# Mutations in a minibinder modelled against TusC

The binder covered a surface of the bacterial sulfurtransferase complex subunit TusC formed by the C-terminal strand and neighbouring helices and loops. The 93-residue starting design paired its third strand with that target strand and laid its third helix alongside. All structures and outcomes were computational predictions for the interface, not measurements.

Target sequence: MAKKVAIVVSKAPYGSAIMGEAFRAAMGLPSVGLETNVVLEGDAVFALLKNQKPKEALDFGSLHDAWLQFEDYGFSLYVHKPSVEARGLTCEQLSHCQTLDDAEFKKMLRDMDAILRF

Starting binder: SFSEAAKKLFDDLSDQGGDLKVYYDTDDDGTQYYVFYFEDDDDETILKLREDFIENDDDSDTETTILYLLEEFFRSFGDDYLFDAFEAFLRRA

This is the structural model for those sequences.
């Protein structure tokens, strides 16, 4: 039976390297047979904003493009709907918007064999 | 068994007093976990492993899965010494 893993990312795509570490985990874990589910919550939702940046000062635009490759890497990608709404964002502003409300998010985490939180 | 060895390792890690902490915790819905974190980690990176995932599966797939999860967890901190010690322990001296 395939093991289920959630990767929960809470930190913004700028100001630290932690989201890059989370993406590296999301890229690698499917290849070892894990059903991998990524949830962007809190400030991490900014990683999916459309048209958000030139590359000059910070390279978080590459994380936007990286996350969008999720189907090719074989993981599922979700956003926490209350986090999106709390930041004044809509799904139309995001390049990918498969949402989880609080109840759906809690249910997903209860079904996981392991949870990595970044 | 692997589950017994894994639990003993987790208990030994929690007793060693290093930067890595491991503890047993129960969620608000009664689900039980081994929780791993680094005490001085400003980013608050956490790995949670369900107890029954460890307890109810003694095959090599479970051991391999735990090793990969720990590898990703240790890699986010750039701390290879604990990963090397843990991997050597799982290979069984």
């Amino acid at each position: 039976m395939a093991k289920k893993v959630a990767i929960v990312v809470s930190k913004a795509p700028y100001g630290s390297a932690i989201m890059g570490e989370a993406f590296r985990a999301a890229m690698g874990l499917p290849s070892v047979g894990l059903e991998t589910n990524v949830v962007l919550e809190g400030d991490a939702v900014f990683a999916l904003l459309k048209n958000q940046k030139p590359k000059e000062a910070l390279d978080f635009g590459s994380l936007h493009d990286a996350w969008l490759q999720f189907e090719d890497y074989g993981f599922s990608l979700y956003v926490h709907k209350p986090s999106v709404e709390a930041r004044g964002l809509t799904c139309e502003q995001l390049s990918h918007c498969q949402t989880l409300d609080d109840a759906e998010f809690k249910k997903m985490l209860r079904d996981m064999d392991a949870i990595l939180r970044f | 068994s692997f589950s017994e060895a894994a639990k003993k390792l987790f208990d030994d890690l929690s007793d060693q007093g290093g930067d890595l902490k491991v503890y047993y915790d129960t969620d608000d819905d009664g689900t039980q976990y081994y929780v791993f974190y680094f005490e001085d980690d400003d980013d608050e990176t956490i790995l949670k492993l369900r107890e029954d995932f460890i307890e109810n599966d003694d095959d090599s797939d479970t051991e391999t899965t735990i090793l990969y999860l720990l590898e990703e967890f240790f890699r986010s901190f750039g701390d290879d010494y604990l990963f090397d010690a843990f991997e050597a322990f799982l290979r069984r001296a």

Each step mutated the best design so far, called the reference, and was compared with it. Mutated residues always belong to the binder.

## 1. Lys48 to Glu

With Lys48 to Glu, the target was predicted to find the binder a tighter partner. This strand position kept its backbone hydrogen bond to target Ile115, while the glutamate also rested against Ile115 and formed a salt bridge with target Arg117. Replacing a positive charge near that arginine with a negative one probably helped. The variant became the reference.

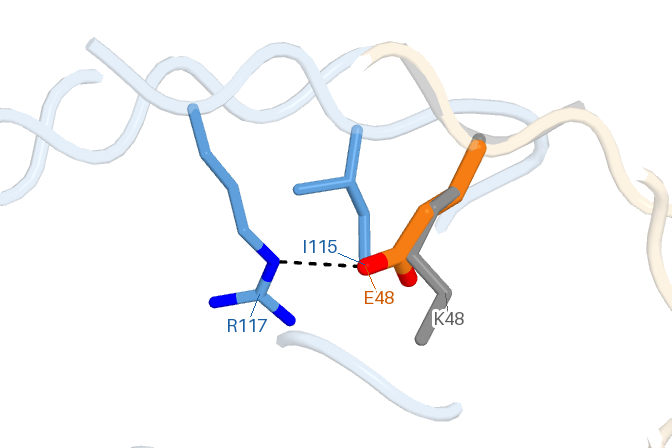
Lys48 to Glu beside target Ile115 and Arg117, with the old side chain gray, the new one orange and target residues blue. These views use one predicted model apiece and draw its polar contacts as dashes; only those that persist from model to model count as bonds in the text.

## 2. Ala5 to Leu

Ala5 to Leu was a probable wash in the model. Neither side chain at this first-helix position made steady contact with the target, so the extra bulk apparently had little to act on. Binder Arg75 lost its packing against target Arg24, and the reference was retained.

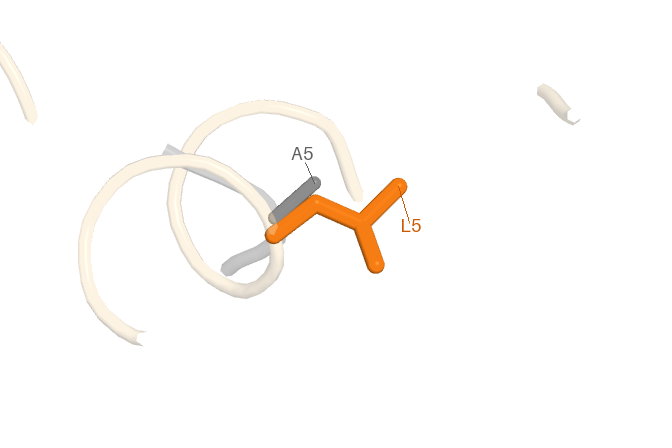
Ala5 to Leu, with no target residue near enough to draw.

## 3. Ile46 to Ser

The Ile46 to Ser variant was predicted to gain affinity and became the reference. Serine preserved the strand's backbone hydrogen bond to target Arg117 but gave up isoleucine's packing against it, and binder Asp52 came near the like-charged target Asp113. Neither change explained the gain, although a bulky side chain seemed unnecessary here.

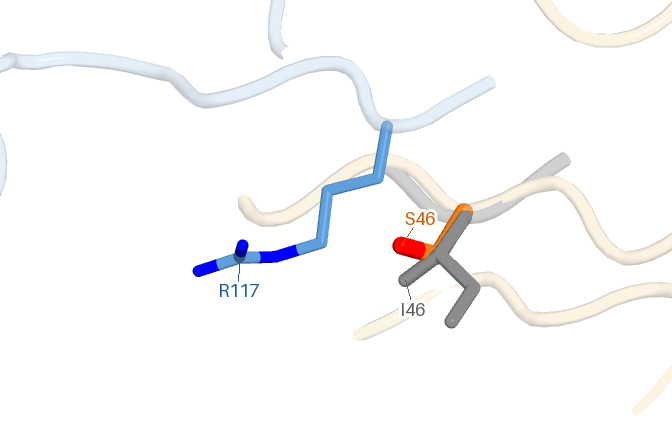
Ile46 to Ser beside target Arg117.

## 4. Ser46 to Ala, Leu69 to Ile and Glu72 to Val

Ser46 to Ala, Leu69 to Ile and Glu72 to Val together left predicted binding about unchanged, and none was carried forward. Ala46 kept the backbone bond to target Arg117. In the third helix, Ile69 contacted target Leu34 instead of Leu29, Val72 still met target Ala25, and Phe73 settled against target Leu116. Compensating effects could not be excluded.

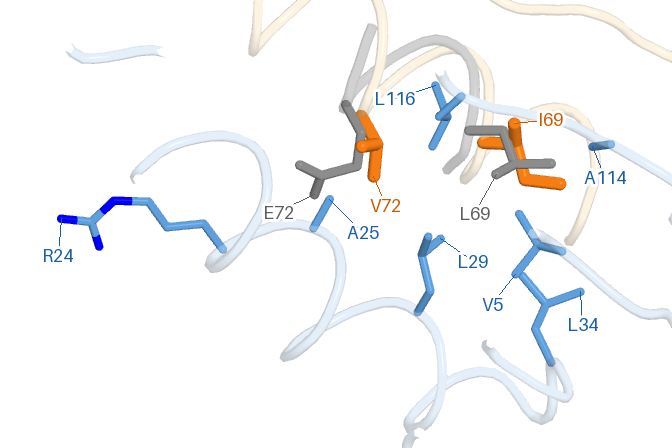
Leu69 to Ile and Glu72 to Val among target Ala25, Leu29, Leu34 and Leu116.

## 5. Phe53 to Asp

Phe53 to Asp was a large probable impairment and was discarded. The variant could not be placed reliably on the target. The ring, in the second helix, had lain against target Lys3 and Asp113; aspartate removed that broad surface and probably brought a repelling charge near Asp113.

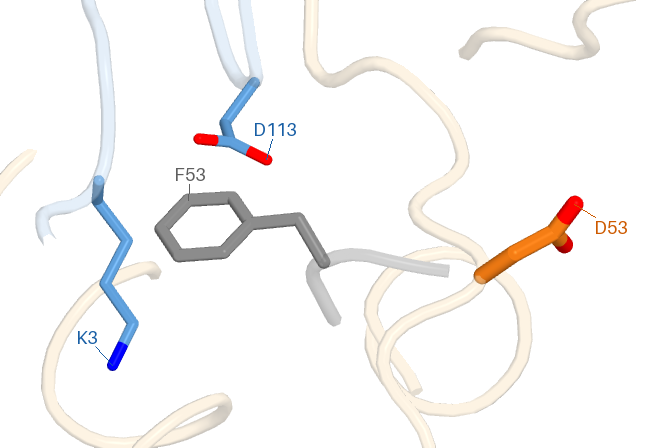
Phe53 to Asp, overlaid on the earlier pose beside target Lys3 and Asp113.

## 6. Asp29 to Met, Phe53 to Thr and Phe73 to Met

The variant combining Asp29 to Met, Phe53 to Thr and Phe73 to Met was predicted to lose much affinity and was rejected. In its loop, Met29 still touched target Arg110 but could not form the salt bridge. Thr53 lost target Lys3 and only grazed Asp113, while Met73 remained marginal against target Leu116. Either the lost charge pair or the lost ring could have contributed.

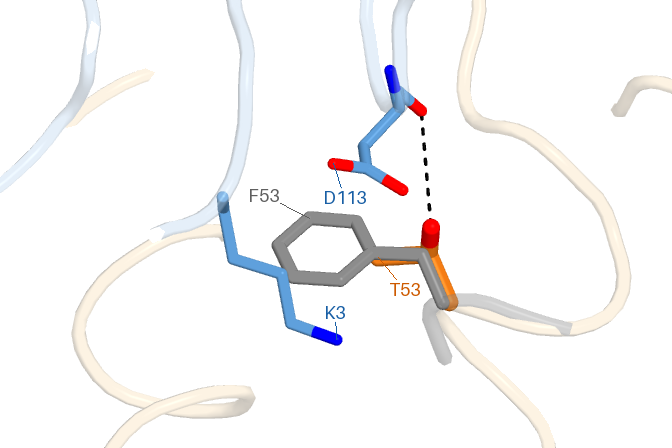
Phe53 to Thr beside target Lys3 and Asp113.

## 7. Leu69 to Phe, Phe73 to Glu and Ser76 to Lys

Leu69 to Phe, Phe73 to Glu and Ser76 to Lys made a far looser predicted partner, which was not kept. No dependable binding arrangement emerged. Leu69 had rested on target Leu29, Phe73 had brushed Leu116, and Ser76 had skimmed Ile18, Glu21 and Phe118. Added bulk and charge may have suited this largely nonpolar surface poorly.

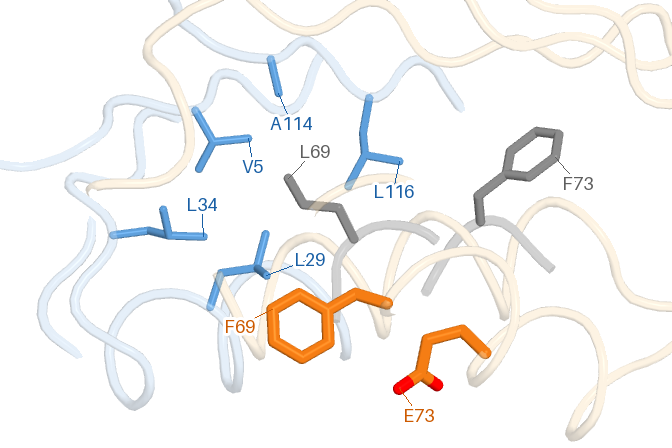
Leu69 to Phe and Phe73 to Glu, overlaid on the earlier pose near target Leu29, Leu34 and Leu116.

## 8. Arg75 to Lys

Arg75 to Lys was a probable impairment, so the reference stood. Despite their like charges, this third-helix arginine had lain against target Arg24, whereas lysine only grazed target Glu21. Flat guanidinium groups can stack, which may explain why conserving the charge was insufficient.

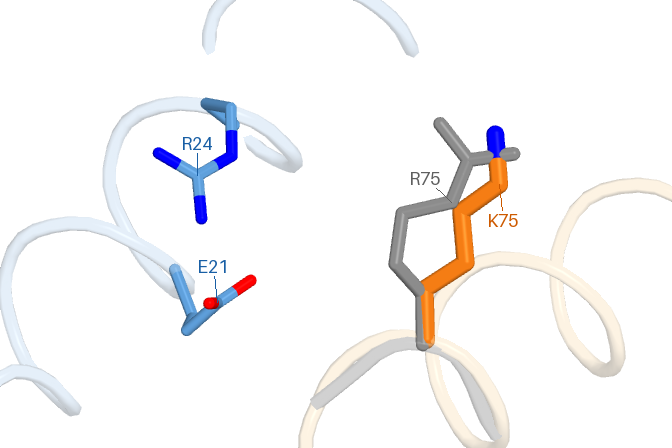
Arg75 to Lys near target Glu21 and Arg24.

## 9. Asp29 to Glu

The Asp29 to Glu variant was predicted to keep roughly the reference's affinity and was not adopted. The longer acid preserved both the packing and the salt bridge with target Arg110, suggesting that either length served. Binder Leu69 added contacts with target Leu34 and Leu116 without evident benefit.

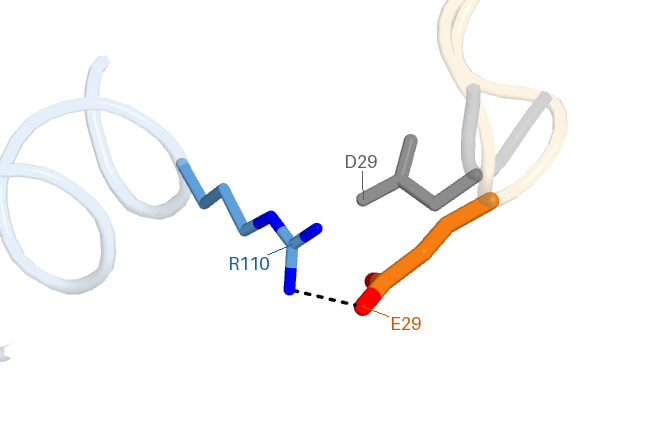
Asp29 to Glu beside target Arg110.

## 10. Phe73 to Val

Phe73 to Val gave the target a looser predicted partner and was dropped. The contacts did not explain this: valine engaged target Leu116 more fully than phenylalanine had, and binder Leu69 also reached it. Valine's weak helix preference, or lost support within the binder, may have mattered.

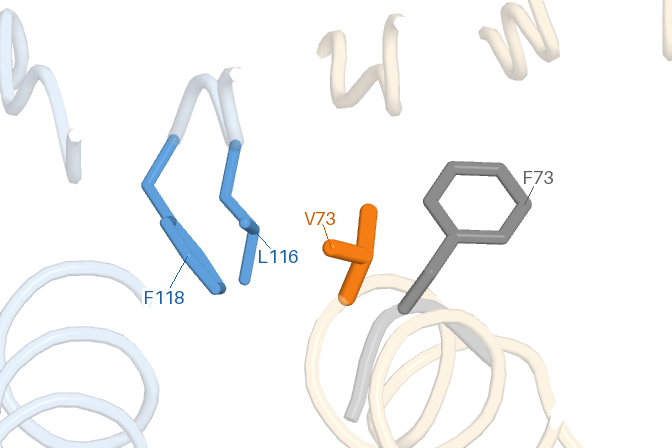
Phe73 to Val near target Leu116 and Phe118.

## 11. Leu49 to Thr

Leu49 to Thr was a large probable impairment and was set aside. The modelled placement became uncertain, although leucine had made only glancing contact with target Asp113 and Ala114. Its hydrophobic side chain may instead have braced the binder's pairing strand, a role less suited to a smaller, polar residue.

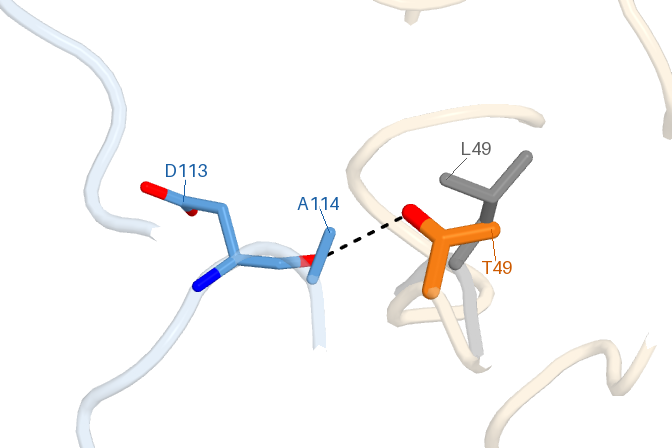
Leu49 to Thr near target Asp113 and Ala114.

## 12. Thr45 to Tyr, Leu47 to Met and Arg50 to Tyr

The variant with Thr45 to Tyr, Leu47 to Met and Arg50 to Tyr was predicted to lose substantial affinity and was discarded. Loop residue Tyr45 still met target Ile18 and Phe118, and strand residue Met47 still met Leu116. Tyr50 retained the backbone pairing with target Asp113 and touched Ile115, but lost arginine's hydrogen bond to the target Arg110 backbone. Binder Glu72 also left target Ala25. The missing bond was a plausible but unisolated cause.

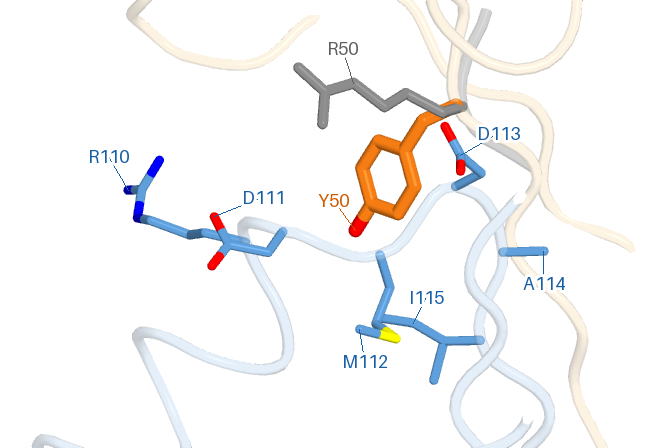
Arg50 to Tyr beside target Arg110, Asp113 and Ile115.

## 13. Leu47 to Tyr, Arg75 to Glu and Ser76 to Met

Leu47 to Tyr, Arg75 to Glu and Ser76 to Met produced a far looser predicted partner, leaving the reference in place. The model found no convincing complex. Tyrosine may have crowded target Leu116, glutamate could not reproduce arginine's stacking with target Arg24, and methionine added bulk near target Glu21 and Phe118. Their contributions could not be separated.

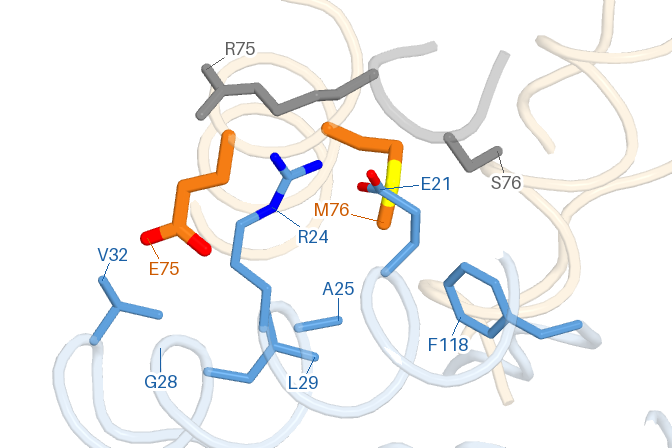
Ser76 to Met and Arg75 to Glu, overlaid on the earlier pose near target Glu21, Arg24 and Phe118.

## 14. Leu47 to Val, Phe53 to Tyr and Ser76 to Gly

Leu47 to Val, Phe53 to Tyr and Ser76 to Gly amounted to a large probable impairment and were rejected. Val47 still contacted target Leu116, and Tyr53 still lay against Lys3 and Asp113. Gly76 brushed only target Glu21, while binder Leu69 shifted from target Leu29 to Leu116. These modest changes hardly explained the loss, though glycine may have loosened the helix.

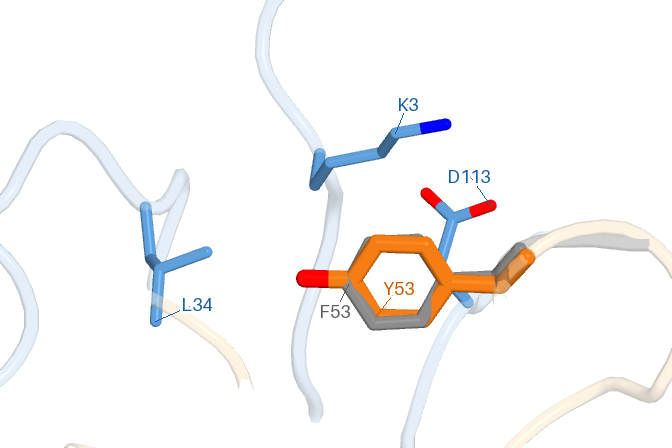
Phe53 to Tyr near target Lys3, Leu34 and Asp113.

## 15. Glu44 to Leu, Leu69 to Arg and Phe73 to Ile

The variant carrying Glu44 to Leu, Leu69 to Arg and Phe73 to Ile was predicted to lose much affinity and was not kept. Its position on the target was unresolved. The mutations removed a loop acid near target Lys11 and Arg117, put a charge where leucine had met target Leu29, and replaced the ring near Leu116. Burying arginine could have been especially costly.

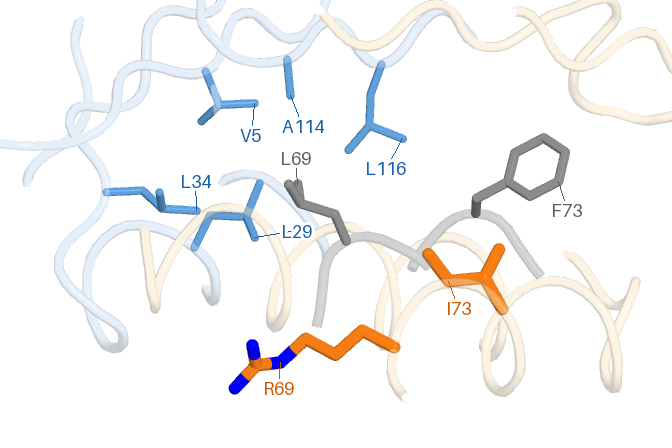
Leu69 to Arg and Phe73 to Ile, overlaid on the earlier pose near target Leu29, Leu34 and Leu116.

## 16. Asp29 to Glu, Thr65 to Ser and Glu72 to Val

Asp29 to Glu, Thr65 to Ser and Glu72 to Val yielded a tighter predicted partner, which became the reference. Glu29 kept the salt bridge with target Arg110, third-helix Ser65 still met Leu34, and Val72 lightly touched Ala25, Leu116 and Phe118. Binder Arg50 gained a hydrogen bond to the target Leu109 backbone and contact with Met112, while Leu69 reached target Leu34. Smaller helix side chains may have allowed closer seating, but no single mutation could be credited.

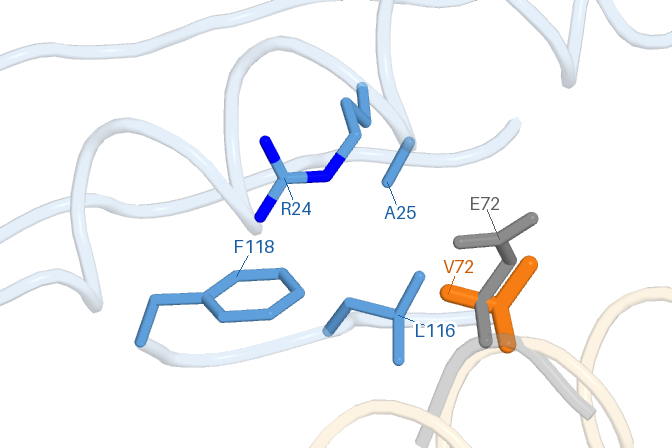
Glu72 to Val among target Arg24, Ala25, Leu116 and Phe118.

## 17. Asp19 to Ile

Asp19 to Ile was a probable impairment and was discarded. Neither loop residue contacted the target steadily, so the effect was presumably indirect. Binder Arg50 lost its new contacts with target Leu109 and Met112, although the Glu48 salt bridge to target Arg117, absent from this reference, reappeared.

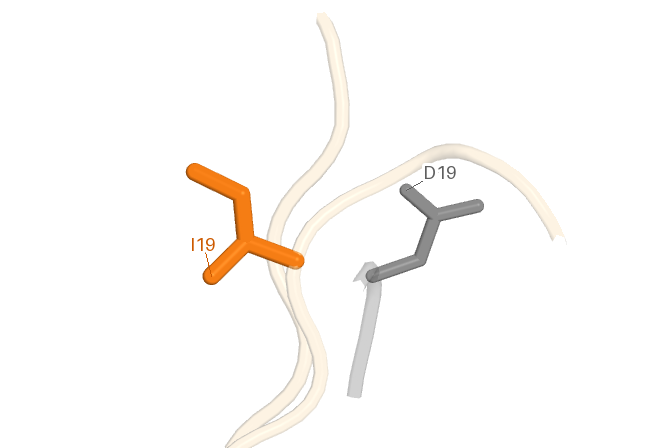
Asp19 to Ile, with the old binder overlaid on the new pose and no target residue near enough to draw.

## The final design and the target's preferences

The best design came from step 16 and carried Asp29 to Glu, Ile46 to Ser, Lys48 to Glu, Thr65 to Ser and Glu72 to Val. Its interface was modelled with confidence, and its predicted binding far exceeded that of the start.

Final binder: SFSEAAKKLFDDLSDQGGDLKVYYDTDDEGTQYYVFYFEDDDDETSLELREDFIENDDDSDTETSILYLLEVFFRSFGDDYLFDAFEAFLRRA

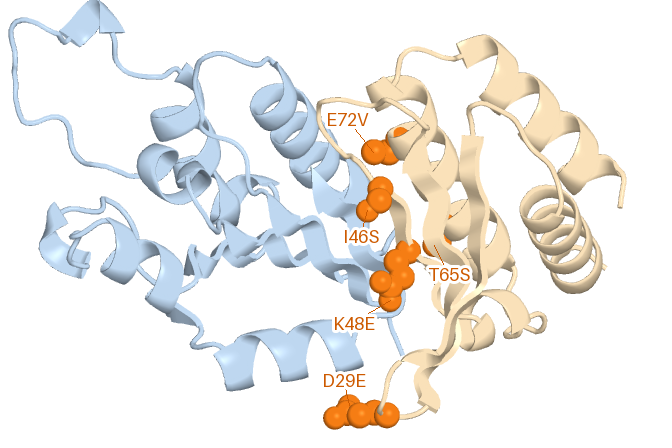
The final complex, with the target pale blue, the binder pale orange and side chains that differ from the start as orange spheres.

The predictions favored a binder strand pairing through positions 46, 48 and 50 with target Arg117, Ile115 and Asp113. Along it, they favored a small residue at 46, glutamate at 48 and, less certainly, leucine at 47 against target Leu116 and arginine at 50 reaching the backbone around Arg110. Either acid at 29 paired with target Arg110, and phenylalanine at 53 covered target Lys3 and Asp113. In the third helix, Tyr68 and Leu69 supplied nonpolar contact around target Leu29, with Ser65 and Val72 favored as part of a combination.

The predictions argued against an acid at 53, threonine at 49, valine at 73 and lysine at 75. More tentatively, since these were tried only in combination, they disfavored charge or extra bulk at 69 and 76. Residues with little or no target contact, including binder Asp19, Leu49 and Phe73, were not necessarily free to change.